A nanobody against a VOC family protein

The surface covered by this nanobody was a helical face, together with a neighbouring strand and its loops, on a VOC family protein from Actinomycetota. All structures and outcomes here came from computer prediction, and none from an assay.

The target sequence was: MAIHHLQLWVPDLVRAEESWGWLLDRLGFTLARRWDDGLVWRKDGTGIVIEASPDMVPGMLHSRLRPGLNHVAFHVDGPDEVAAIVLEAADHGWAALPGDDRHPLPSDTSVAYLEDRDGFEVELIAPTDG

The starting nanobody was: QVQLQESGGGLVQAGGSLRLSCAASGRTFSKYVMGWFRKAPGKEREFVAAISPDGVKKYYADSVKGRFAFSRDNAKNTVYLQMNSLKPEDTAVYYCVAVVVLSSALKGKEPLFYWGQGTQVTVSS

The two are predicted to dock like this:
Amino acid sequence: MAIHHLQLWVPDLVRAEESWGWLLDRLGFTLARRWDDGLVWRKDGTGIVIEASPDMVPGMLHSRLRPGLNHVAFHVDGPDEVAAIVLEAADHGWAALPGDDRHPLPSDTSVAYLEDRDGFEVELIAPTDG
Amino acid sequence: QVQLQESGGGLVQAGGSLRLSCAASGRTFSKYVMGWFRKAPGKEREFVAAISPDGVKKYYADSVKGRFAFSRDNAKNTVYLQMNSLKPEDTAVYYCVAVVVLSSALKGKEPLFYWGQGTQVTVSS
Repeated sequence: MAIHHLQLWVPDLVRAEESWGWLLDRLGFTLARRWDDGLVWRKDGTGIVIEASPDMVPGMLHSRLRPGLNHVAFHVDGPDEVAAIVLEAADHGWAALPGDDRHPLPSDTSVAYLEDRDGFEVELIAPTDG
Repeated sequence: QVQLQESGGGLVQAGGSLRLSCAASGRTFSKYVMGWFRKAPGKEREFVAAISPDGVKKYYADSVKGRFAFSRDNAKNTVYLQMNSLKPEDTAVYYCVAVVVLSSALKGKEPLFYWGQGTQVTVSS
């Protein structure tokens, strides 16, 4: 595994736990740690950290349109599972987005994009089975 | 093109059962993930259930688990939602949806959604 963890600072930990917590559990991550300002989910040694840090600049919102994080991509087993996650995610603070075709992917993959209430974008990527 | 038509809605007493059907016309029904959403007055549309193309994997919203059962008959191009132990809070217009996740090579790359027109379910107390 190439990445030990990714740390995301969020403005509201309760809202982020509702969106990110659901998604990470659905993708097979397990909640590994909780403290006053944050949570960590792990899968196969990789961690996703969600934190409402007291060091964060007040009132500043995330934007994927600034230099920094544009999106995070997760492996999904197949396009059917991608479709199911997209349908389920609507109840958990995620909305489907149109894709960004400026960064082409191999033609043998299937993708969907979700945005949460804080503007974080997630890509779900799977091999095309058919 | 996929066209979806729901049927089987109606008025039922709390604790009762209904079976919704969604008949599809088009060339690729058996390749679609199918789902149900519902919309109650004053609420946003919410997820109810999804089923894989082969019918093996099924997904349910927590509010309906154990009470609703989703199935499909690909030979008849039809999916079914068996709704048991109905509660007044299940009152809504129920929409059938078909979803295709396209190859990343395709422009627009978002899943394609095909929606039915909806069928009303009313559960009286």

Numbering ran sequentially along each chain, without an antibody scheme. At the start, the binder's V33, F37, F47, V99 and F113 lay along the target helix, all but V33 touching its L87. A script chose the mutations, and each round was compared with the best design so far, the template.

Round 1 combined K57R in the binder's CDR2 with V101I in CDR3, and the modelled interface deteriorated. Arginine kept the salt bridge that lysine had made to the target's E81. Isoleucine still met the target's V82, A83 and S110 but lost its V111. That loss may have mattered, although neither mutation was tested alone. The starting design remained the template.

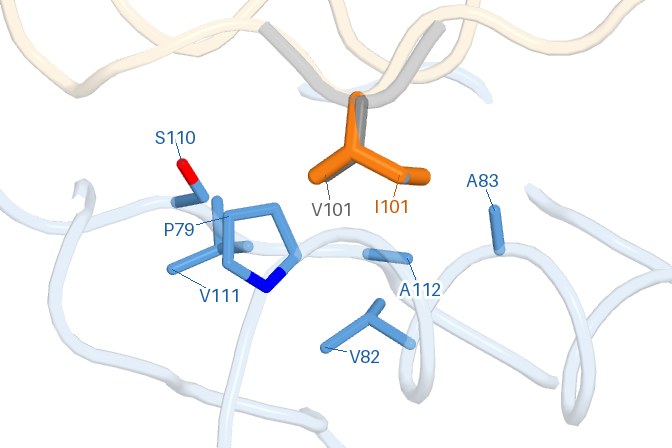
V101I near the target's V82, A83, S110 and V111, with the old side chain gray, the new one orange and target residues blue. The close-ups each come from a single predicted structure, whose polar contacts are dashed; the text goes by what most predictions agree on, which may be fewer bonds.

Round 2 made V99P, S104P and F113L, all in CDR3, and predicted affinity fell sharply. The binder could no longer be placed reliably, so its new contacts were unknown. V99 had rested against the target's A83 and L87, and F113 against V86 and L87, while S104 had only brushed the target. Disturbing that hydrophobic cover could have been costly, as could constraining the loop with prolines.

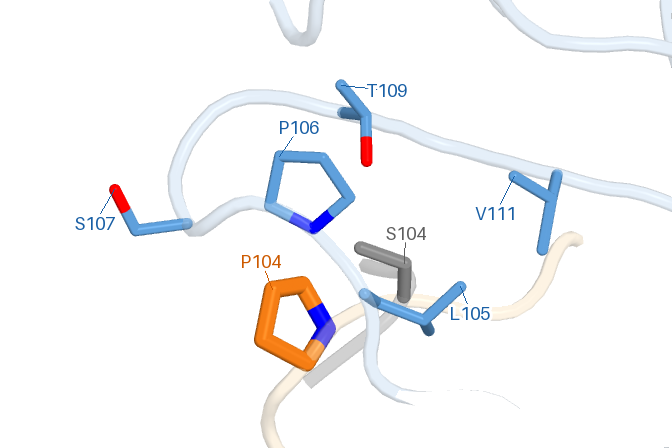
S104P beside the target's L105, P106, S107 and T109.

In round 3, the CDR3 mutations S104V, K107R and P111I were strongly disfavored by the calculation. Again no dependable complex emerged. The original residues had made faint or unsteady contact at most, so the contacts did not explain the result; a change in loop shape was one possibility.

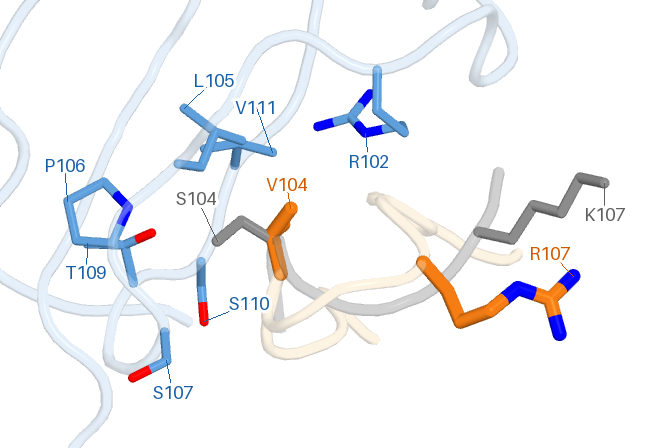
K107R and S104V with the target's R102, L105, P106 and T109.

Round 4 brought L102P, E110L and F113W to CDR3, and the modelled interaction became much weaker, with no trustworthy binding geometry. L102 had skimmed the target strand and E110 had no regular partner. Proline may have distorted the backbone, or tryptophan may have been too large for the place F113 held against the target's V86 and L87.

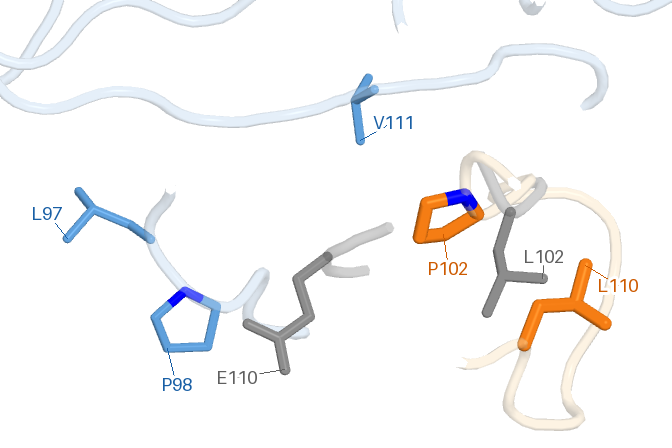
L102P and E110L near the target's L97, P98 and V111.

Round 5 paired V33S in CDR1 with S103R in CDR3, a combination expected to hurt. Valine had sat against the target's D80 and A83, which the smaller, polar serine scarcely reached. Arginine, like the serine it replaced, only grazed the target's T109 and S110. The lost packing on the helix was a plausible cause, despite new contacts elsewhere.

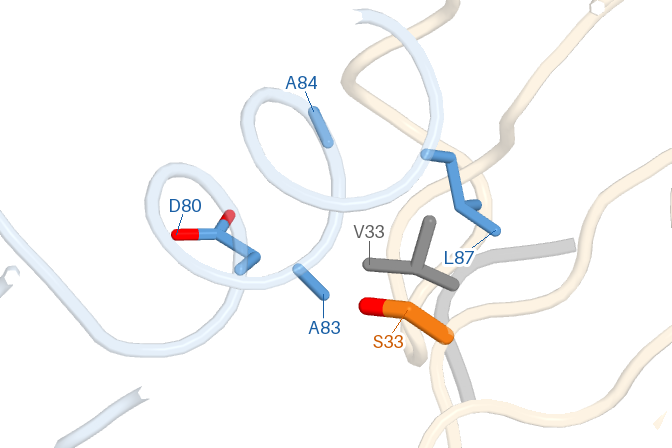
V33S facing the target's D80, A83, A84 and L87.

With G35N in CDR1, Y59R in CDR2 and P111W in CDR3, round 6 produced a far poorer modelled interface. The binder's position became uncertain. Y59 had hydrogen-bonded to the target's E81 and lain across its A84 and E88, and G35 had been just within reach of its L87. Losing the ring or crowding that leucine might have been responsible. The template was still the starting design.

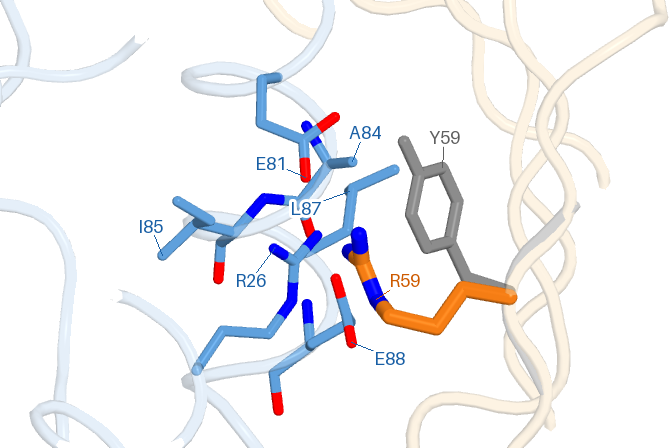
Y59R, laid onto the earlier design's pose, with the target's R26, E81, A84 and E88.

Round 7 introduced P53S and K57R in CDR2 and A105S in CDR3, and predicted affinity rose. Proline had simply leaned on the target's D80, whereas serine hydrogen-bonded to it, with backbone involvement as well. Unlike proline, serine has a hydroxyl and a backbone NH to offer a carboxylate, which made this the likeliest source of the gain. R57 now had only slight contact with the target's E81, in place of lysine's salt bridge, and position 105 had no consistent partner before or after. All three mutations entered the template.

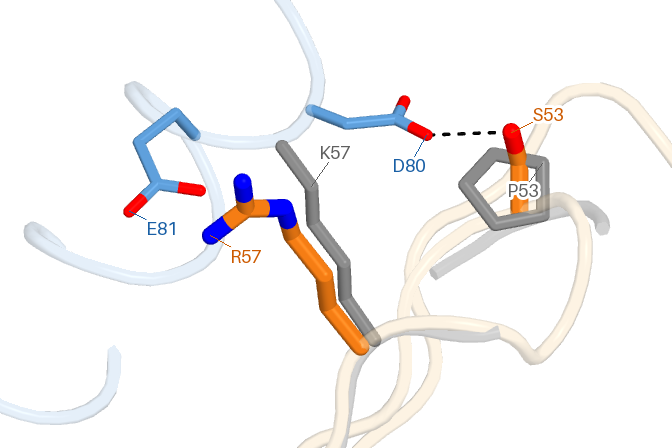
P53S and K57R next to the target's D80 and E81.

Round 8 tried Y59D in CDR2 with S103G in CDR3, and the calculation disfavored the pair heavily. Aspartate formed a salt bridge with the target's R26, but gave up tyrosine's contacts with E81 and A84 and put a negative charge near E88. Position 103 stayed marginal, while the binder's S104 lost a hydrogen bond to the target's T109. The new salt bridge apparently could not make up for all this, and the template stood.

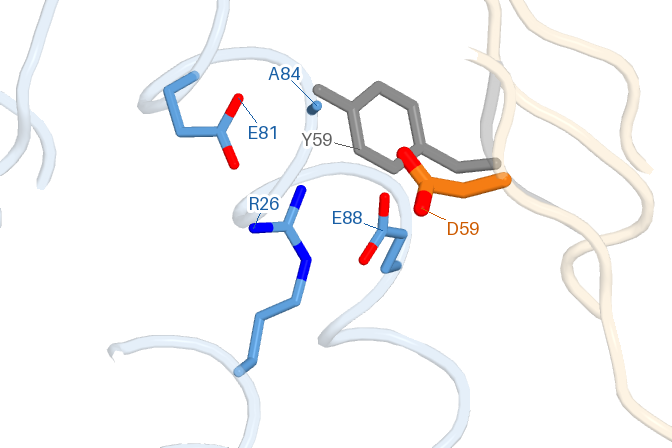
Y59D among the target's R26, E81, A84 and E88.

In round 9, G108N and E110G in CDR3 made the modelled interaction stronger. Glutamate had touched the target's P98 and hydrogen-bonded to the backbone of its G99; glycine instead made a main-chain hydrogen bond with the target's V111. N108 came lightly against the target loop from G99 to D101, and the binder's V101 gained a backbone hydrogen bond to the target's S110. Removing an acid near an acidic loop, and adding flexibility, may have let CDR3 settle against the strand. Both mutations were carried forward.

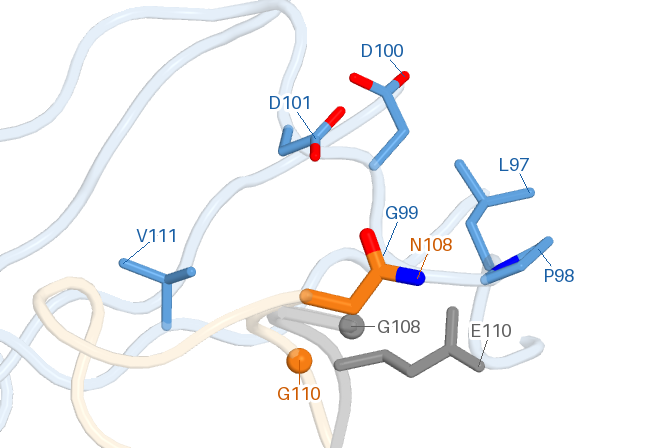
E110G and G108N beside the target's P98, G99, D100, D101 and V111.

Round 10 put S53H and Y59N into CDR2 and S103Y into CDR3, and predicted affinity dropped steeply. Histidine preserved the hydrogen bonding to the target's D80, but N59 retained only E88 among tyrosine's partners. Y103 lay against the target's D108 and T109, where serine had met T128, and the binder's adjacent S104 lost its hold on the target's L105 and T109. Either region could have accounted for the drop, and the mutations were discarded.

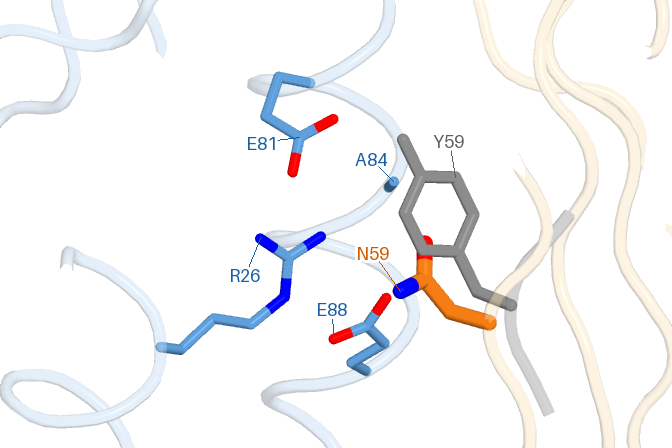
Y59N with the target's R26, E81, A84 and E88.

Round 11 joined Y59W in CDR2 to V100I and V101I in CDR3, and the modelled interface improved. Tryptophan gave up contact with the target's R26 and the hydrogen bond to E81 but still covered A84 and E88, suggesting that a broad ring mattered more than that bond. I101 lost a backbone hydrogen bond to the target's S110, yet kept all of valine's packing partners and added P79. Position 100 remained without a stable contact. Since V101I had also been part of the setback in round 1, its value seemed to depend on its surroundings, or the gain lay with its companions. This design became the template.

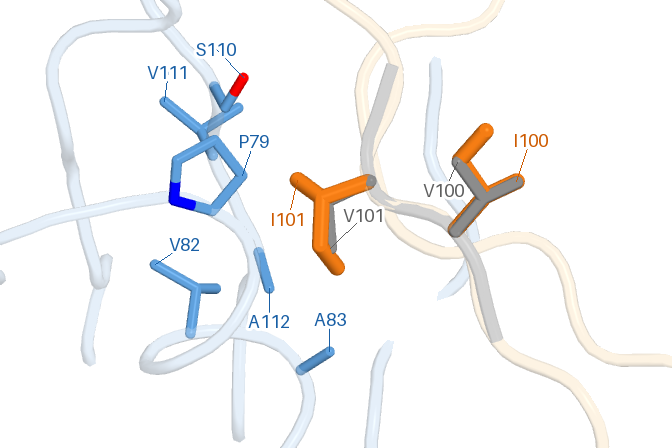
V101I and V100I near the target's P79, V82, A83, S110 and V111.

The CDR3 mutations of round 12, S103L and G110T, weakened the modelled interaction. Leucine touched the target's T128 just as serine had. Threonine hydrogen-bonded to the backbone of the target's V111, which glycine only grazed in this template, but the binder's P111 lost contact with the target's A112. A branched side chain may have shifted the loop, and neither mutation was kept.

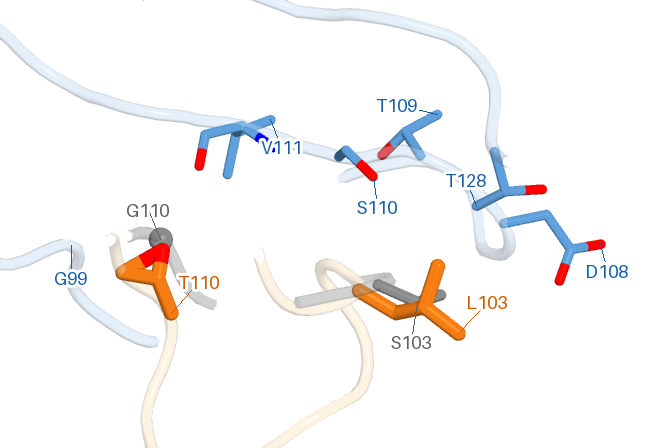
S103L and G110T with the target's G99, T109, V111 and T128.

Round 13 combined S52N and W59N in CDR2 with G110R in CDR3, and the set was expected to hurt considerably. N52 stayed against the target's D80, as serine had. N59 gained a hydrogen bond to the target's E88 but left A84 uncovered, and R110 lay against the target's P98, no longer near V111. As in rounds 8 and 10, a small polar residue at binder position 59 appeared to be a poor exchange for a ring. The template was unchanged.

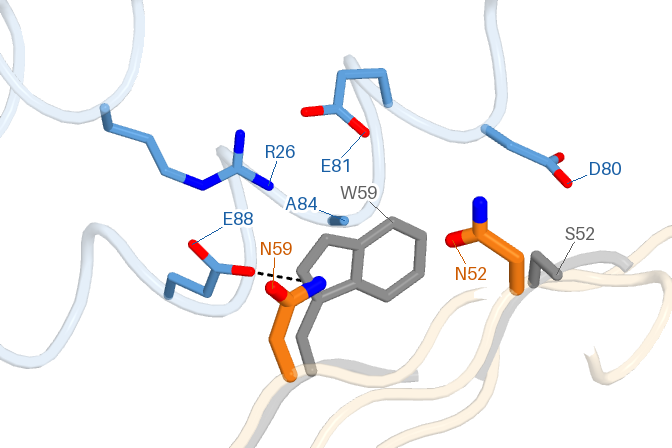
W59N and S52N facing the target's D80, E81, A84 and E88.

For round 14 the mutations were G35H in CDR1 and S103Y and S104Q in CDR3, and the modelled interface deteriorated severely. No convincing placement was found. In the template, S104 touched the target's L105 and hydrogen-bonded to the backbone of P106, D108 and T109, a close fit that the longer glutamine might not have reproduced. Added bulk at binder position 35 or 103 could also have interfered.

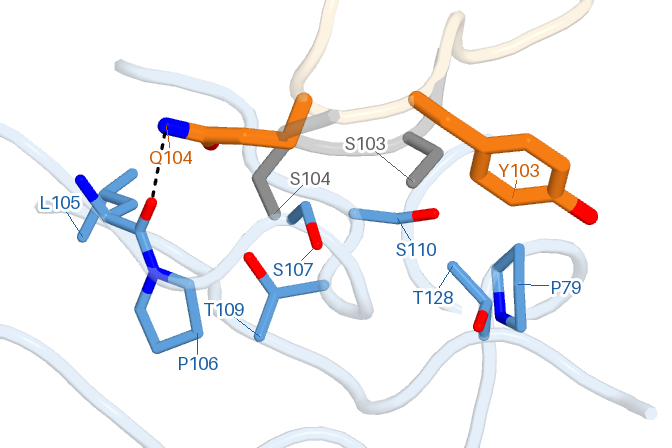
S104Q and S103Y beside the target's L105, P106, T109 and T128.

Round 15 placed L102F and S104Y in CDR3, and predicted affinity fell. Phenylalanine, like leucine, made only glancing contact with the target strand. Tyrosine kept the main-chain bond with the target's T109 and the contact with L105, and reached H103, but lost serine's other hydrogen bonds. This supported the idea that the target loop suited a small hydroxyl side chain.

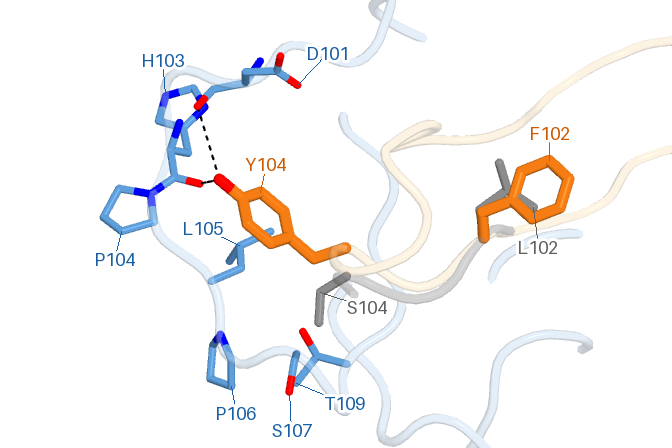
S104Y and L102F with the target's H103, L105, P106 and T109.

The best design overall was therefore that of round 11, carrying P53S, K57R, Y59W, V100I, V101I, A105S, G108N and E110G. The calculation favored it far above the start and modelled its interface with confidence.

Its sequence was: QVQLQESGGGLVQAGGSLRLSCAASGRTFSKYVMGWFRKAPGKEREFVAAISSDGVRKWYADSVKGRFAFSRDNAKNTVYLQMNSLKPEDTAVYYCVAVIILSSSLKNKGPLFYWGQGTQVTVSS

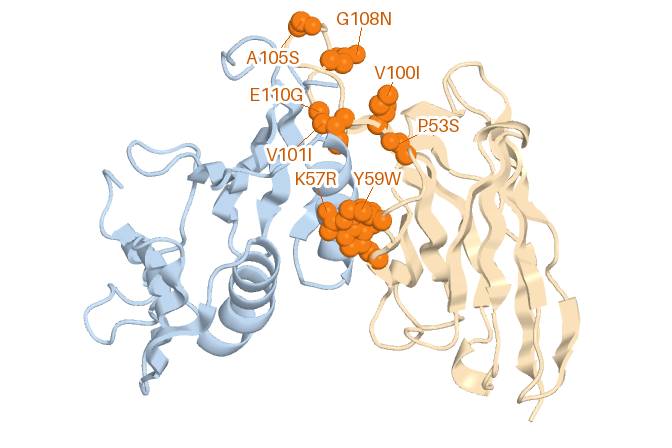
The final complex, with the target pale blue, the binder pale orange and side chains that differ from the start as orange spheres.

Since mutations always came in groups, the lessons for single positions remained inferences. The predictions favored hydrophobic cover over the target's A83, V86 and L87, supplied by the binder's V33, F37, F47, V97, V99 and F113, with a branched aliphatic residue at 101 bridging helix and strand. They favored a hydrogen-bond donor at binder position 53 for the target's D80, and an aromatic ring at 59 over its A84 and E88. Salt bridges from the binder's R57 and K109 to the target's E81 and D101 completed the final model. In CDR3, the calculation preferred serine at 104 to engage the target loop backbone, serine at 103 and glycine at 110. The choices to avoid, by these predictions, were small polar or charged residues at binder position 59, bulk at 35, 103 or 104, new prolines in CDR3, and any thinning of the hydrophobic contact with the target helix.